# Antibody substitutions against an ArsR-family regulator

The target is a DNA-binding transcriptional regulator of the ArsR family. Its site is a mostly helical surface with a short loop, presenting charged side chains, hydrophobic side chains and exposed backbone.

Target sequence: MLNDEPTAADEVFHALADANRRAIIERLTRGPATVSELARFLGVTVAATVQHLQVLQASELVRSEKAGRVRTCRLDPSGLRRAEEWLRHRRTTWERRLDRLGDVLGESPPEHASTQTKTTDGTPEETGS

Starting antibody Fv: VH: QVQLQESGPGLVKPSETLSLTCTVSGFSVGSAQWHWVRQAPGKGLEWLGVIDFDRDTPYNTPFTSRLTISVDTSKNQFSLKLSSVTAADTAVYYCARRGDLVLVHWGQGTLVTVSS VL: EIVLTQSPDFQSVTPKEKVTITCRASQSVGSWLHWYQQKPDQSPKLLIKHASTLTSGIPSRFSGSGSGTDFTLTINSLEAEDAATYYCQQILDEPYTFGQGTKLEIK

All structures and binding effects here come from computer modelling rather than measurement. Antibody residues carry the prefix H: for heavy chain or L: for light chain, and target residues have no prefix. Numbering is sequential along each chain, not by an antibody scheme.

The site includes A23, E26, R27, R30, S36, E37, A39 to L42 and V46 in helices, and G43 to T45 in the loop. Each design alters the incumbent, the best design so far, and is compared with it.

## CDR-H3 and CDR-L3

Problem: What does H:R98M, in CDR-H3, do to the starting design?

Solution: Predicted affinity decreases sharply. H:R98 hydrogen-bonds to the backbone of R40 and F41, whereas the methionine design has no reliable modelled pose. Methionine is long and flexible but cannot donate a hydrogen bond from its side chain, which is a likely cause. The start remains the incumbent.

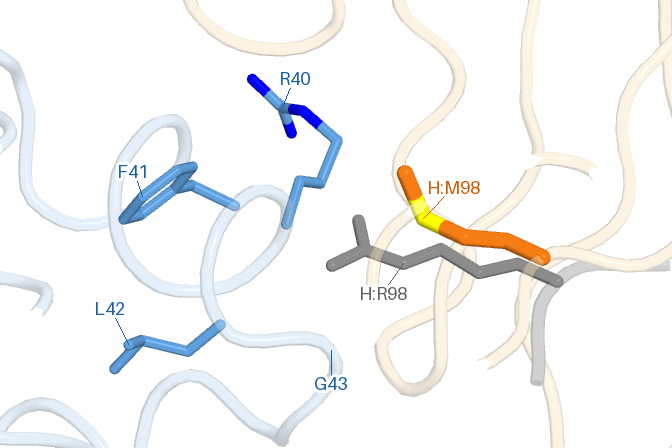
H:R98M beside target R40, F41, L42 and G43, with the old side chain gray, the new one orange and target residues blue. Throughout, dashed lines are the polar contacts of just the one model drawn; the description keeps to bonds found in a majority of the models.

Problem: How does L:E94N, in CDR-L3, fare?

Solution: It is computed to be strongly unfavorable and is dropped. L:E94 lies against R40 and forms a salt bridge with it, although it is also near the like-charged E37. With asparagine, the antibody cannot be placed with confidence. The attraction to R40 probably outweighs any repulsion from E37, and a shorter, neutral amide gives it up.

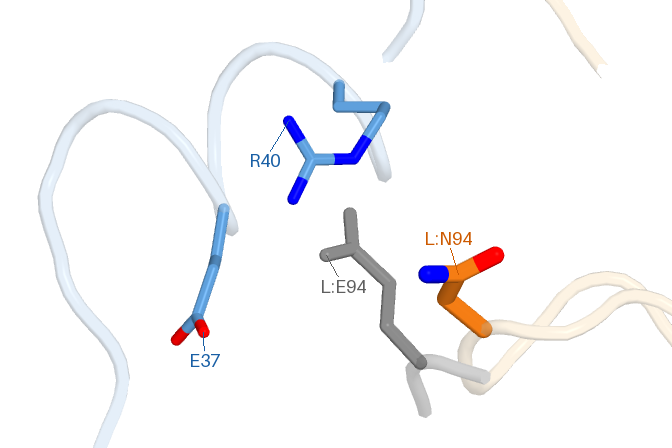
L:E94N with target E37 and R40.

Problem: What follows from L:I91T, in the same loop?

Solution: Predicted affinity increases, and this design becomes the incumbent. Isoleucine and threonine both only graze F41, so the contacts do not explain the gain. A smaller side chain may let the loop settle more comfortably.

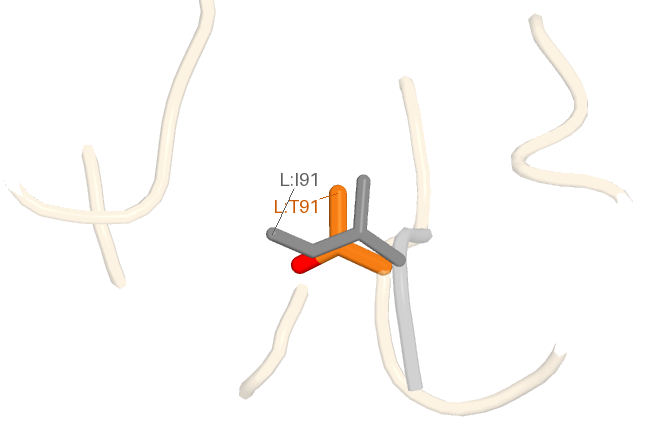
L:I91T, with no target residue near enough to be drawn.

## CDR-H1 and CDR-H2

Problem: How does the incumbent respond to H:Q33S, in CDR-H1?

Solution: The substitution is expected to reduce affinity greatly and is not kept. H:Q33 hydrogen-bonds to the R40 backbone, and the serine design yields no trustworthy arrangement of the complex. Serine is also polar, but is probably too short to reach the target backbone.

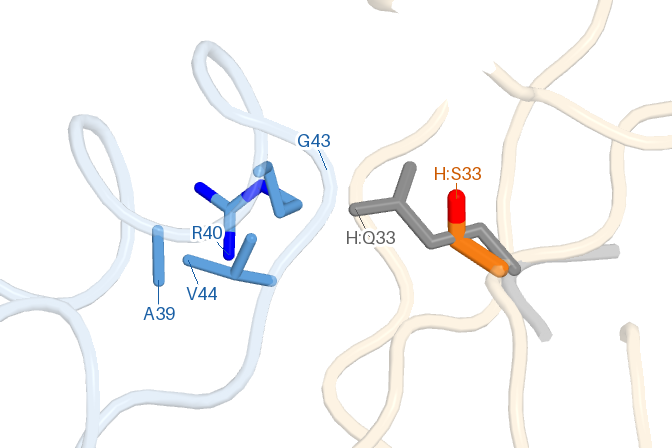
H:Q33S with target A39, R40, G43 and V44.

Problem: H:F53Y adds a hydroxyl to a ring in CDR-H2. What is the effect?

Solution: Predicted affinity is about the same, so the incumbent stays. Phenylalanine rests on G43, V44 and T45, while tyrosine rests on V44 and T45 and gains no hydrogen bond to the target. The G43 contact from this position appears dispensable.

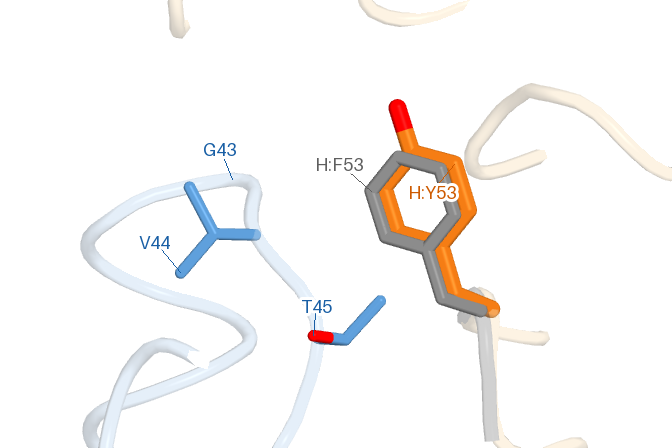
H:F53Y with target G43, V44 and T45.

Problem: What about the same exchange in CDR-H1, H:F27Y?

Solution: It is computed to be roughly neutral and is not carried forward. Neither ring makes a lasting contact with the target, so the hydroxyl presumably has little to gain or disturb at the interface.

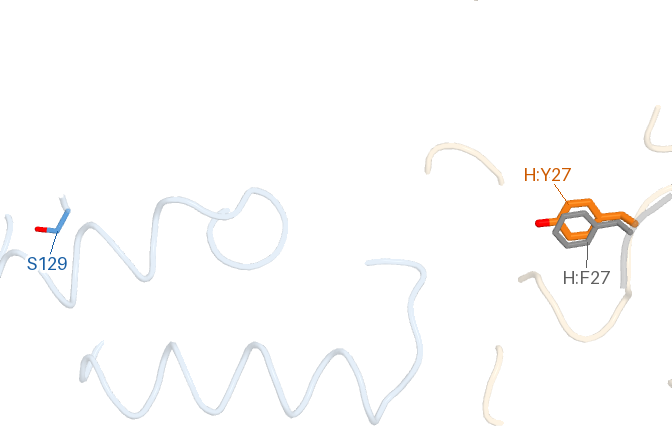
H:F27Y with target S129.

Problem: What happens when H:Q33F replaces an amide with an aromatic ring?

Solution: There is a large decrease in predicted affinity, and glutamine stays. Phenylalanine has no side-chain group to replace the hydrogen bond to the R40 backbone, and the modelled pose becomes uncertain. Together with the serine result, this suggests that the position needs both reach and a polar tip.

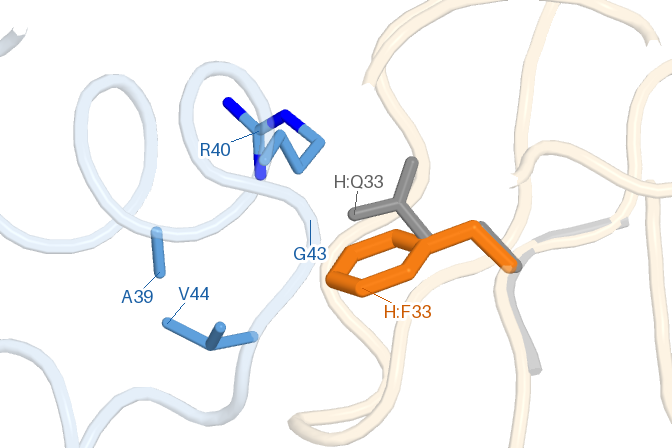
H:Q33F laid onto the earlier design's pose, with target A39, R40, G43 and V44.

## Around target F41

Problem: How does H:R98Y, in CDR-H3, compare with the incumbent?

Solution: It is expected to enhance affinity, and it joins L:I91T in a new incumbent. Arginine hydrogen-bonds to the backbone of R40 and F41. Tyrosine keeps only the bond to F41, but also lays its ring against F41 and G43, and nearby H:L101 gains contact with F41. The benefit plausibly comes from adding close packing while retaining a backbone hydrogen bond. A positive charge seems unnecessary here.

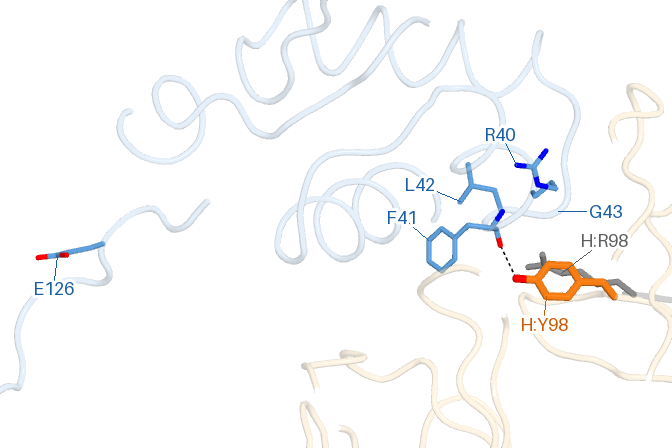
H:R98Y with target R40, F41, L42, G43 and E126.

Problem: L:T91V swaps a hydroxyl for a methyl group in CDR-L3. What results?

Solution: Predicted affinity is essentially unchanged, and threonine is retained. Valine, like threonine, merely brushes F41. Since the two are similar in size and shape, threonine's advantage over isoleucine more likely reflects its smaller bulk than its hydroxyl.

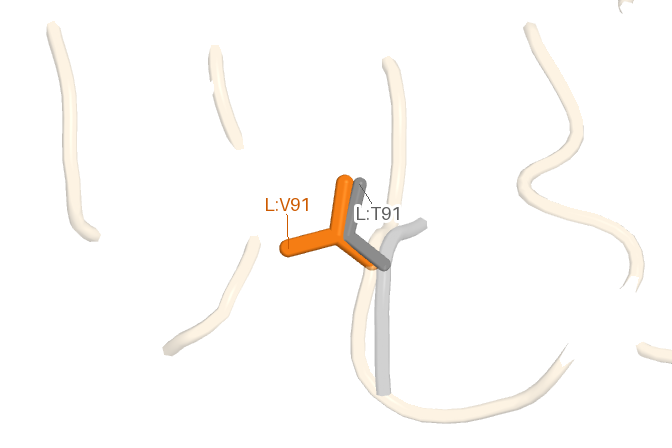
L:T91V, with no target residue close enough to appear.

Problem: Where does H:Y98V rank?

Solution: Far below the incumbent in predicted affinity, so tyrosine stays. Valine has no steady contact with the target, losing both the F41 backbone bond and the packing against F41 and G43. H:Q33 also loses its bond to the R40 backbone, and H:L101 its contact with F41. These wider losses suggest that position H:98 helps hold its neighbors against the target.

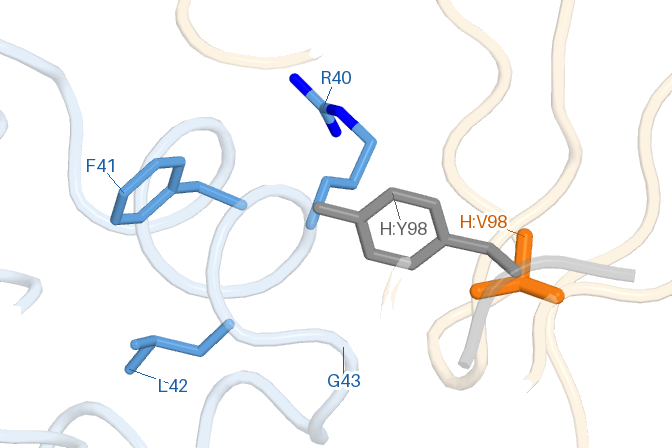
H:Y98V with target R40, F41, L42 and G43.

## Target R40 and the adjoining loop

Problem: What does H:Q33Y do in CDR-H1?

Solution: It is expected to leave affinity about level, and the incumbent stands. Glutamine lies against R40 and bonds to its backbone. Tyrosine spreads across A39, R40, G43 and V44 and bonds to the V44 backbone instead. Elsewhere, L:L92 gains contact with E26, but H:D52 no longer packs against R40, nor H:F53 against G43 and V44. Gains and losses may cancel. The contrast with phenylalanine points to the hydroxyl, though that comparison is imperfect because the phenylalanine design lacks H:Y98.

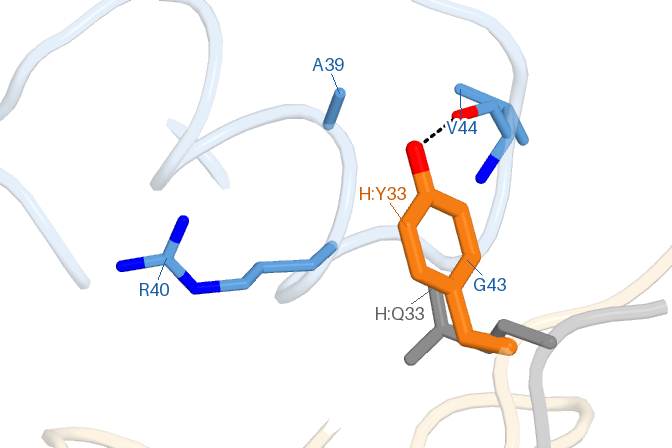
H:Q33Y with target A39, R40, G43 and V44.

Problem: What is the outcome of placing an acid in CDR-H3 with H:Y98D?

Solution: The substitution is computed to be highly unfavorable and is discarded. Tyrosine covers F41 and G43 and bonds to the F41 backbone, while aspartate leaves the complex without a dependable pose. A short carboxylate is probably a poor match, since it can neither donate a hydrogen bond to a backbone carbonyl nor supply a broad nonpolar face.

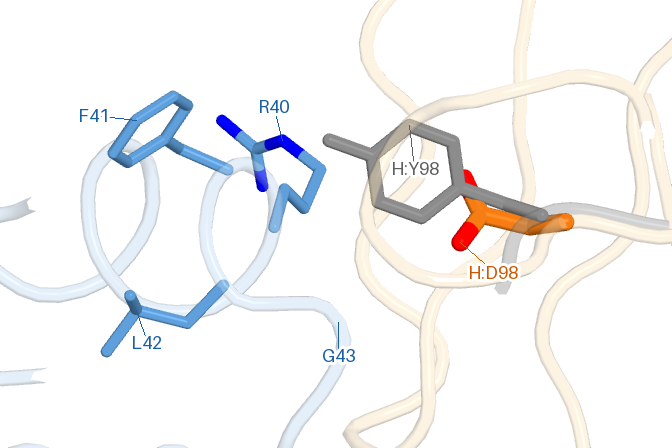
H:Y98D laid onto the earlier design's pose, with target R40, F41, L42 and G43.

Problem: How does L:E94Q, in CDR-L3, change the prediction?

Solution: Predicted affinity decreases, so glutamate is kept. Glutamine removes the like-charge pairing with E37, but loses the salt bridge and only skims R40. H:D52 also stops packing against R40. Because glutamine matches glutamate in length, the negative charge appears to be what matters.

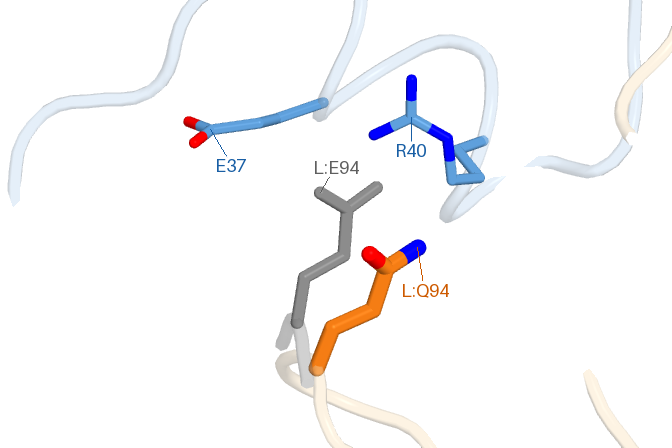
L:E94Q with target E37 and R40.

Problem: H:F53L exchanges the CDR-H2 ring for a branched aliphatic side chain. How does it fare?

Solution: It is computed to be favorable and enters the incumbent. Leucine keeps phenylalanine's contacts with V44 and T45 and gives up G43, while neighboring H:D54 gains contact with T45. Tyrosine also gives up G43, without benefit, so that loss alone is an unlikely cause. The smaller leucine may let CDR-H2 sit closer to the target loop.

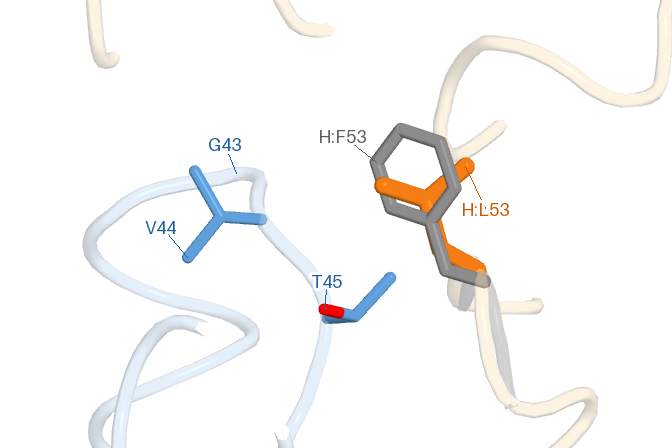
H:F53L with target G43, V44 and T45.

## The whole interface

The best design overall is H:F53L + H:R98Y + L:I91T. Its predicted affinity is far above that of the start, and its interface is modelled with confidence.

Final sequence: VH: QVQLQESGPGLVKPSETLSLTCTVSGFSVGSAQWHWVRQAPGKGLEWLGVIDLDRDTPYNTPFTSRLTISVDTSKNQFSLKLSSVTAADTAVYYCARYGDLVLVHWGQGTLVTVSS VL: EIVLTQSPDFQSVTPKEKVTITCRASQSVGSWLHWYQQKPDQSPKLLIKHASTLTSGIPSRFSGSGSGTDFTLTINSLEAEDAATYYCQQTLDEPYTFGQGTKLEIK

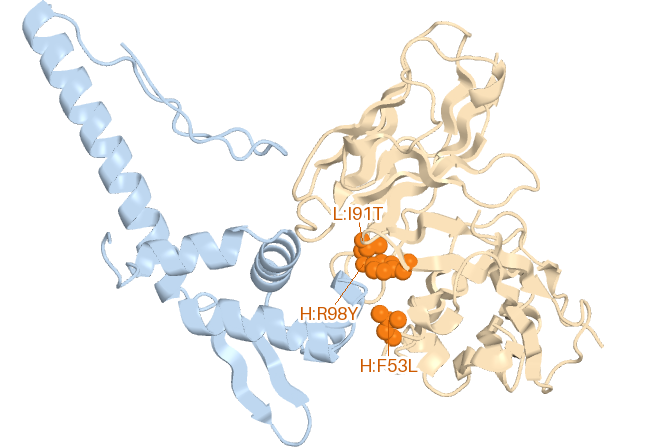
The whole final complex, with the target pale blue, the antibody pale orange and the side chains that differ from the start as orange spheres.

## What this target wants from a binder

The predictions favor side chains that reach the target backbone between R40 and V44 and can donate a hydrogen bond to it. At H:98, tyrosine does best, combining that bond with packing against F41 and G43, and arginine comes next. At H:33, glutamine and tyrosine are comparable.

They also favor a negative charge beside R40, supplied by glutamate at L:94 with H:D52 alongside. Modest size is preferred elsewhere: leucine over an aromatic ring at H:53, against V44 and T45, and threonine or valine over isoleucine at L:91.

In the modelled complex, L:W32, L:L92 and L:D93 cover the helical patch from A23 to R30, with L:D93 forming salt bridges to R27 and R30. No design varies these positions, so their preferences are untested.

The predictions argue against methionine, valine or aspartate at H:98, serine or phenylalanine at H:33, and a neutral amide in place of the acid at L:94.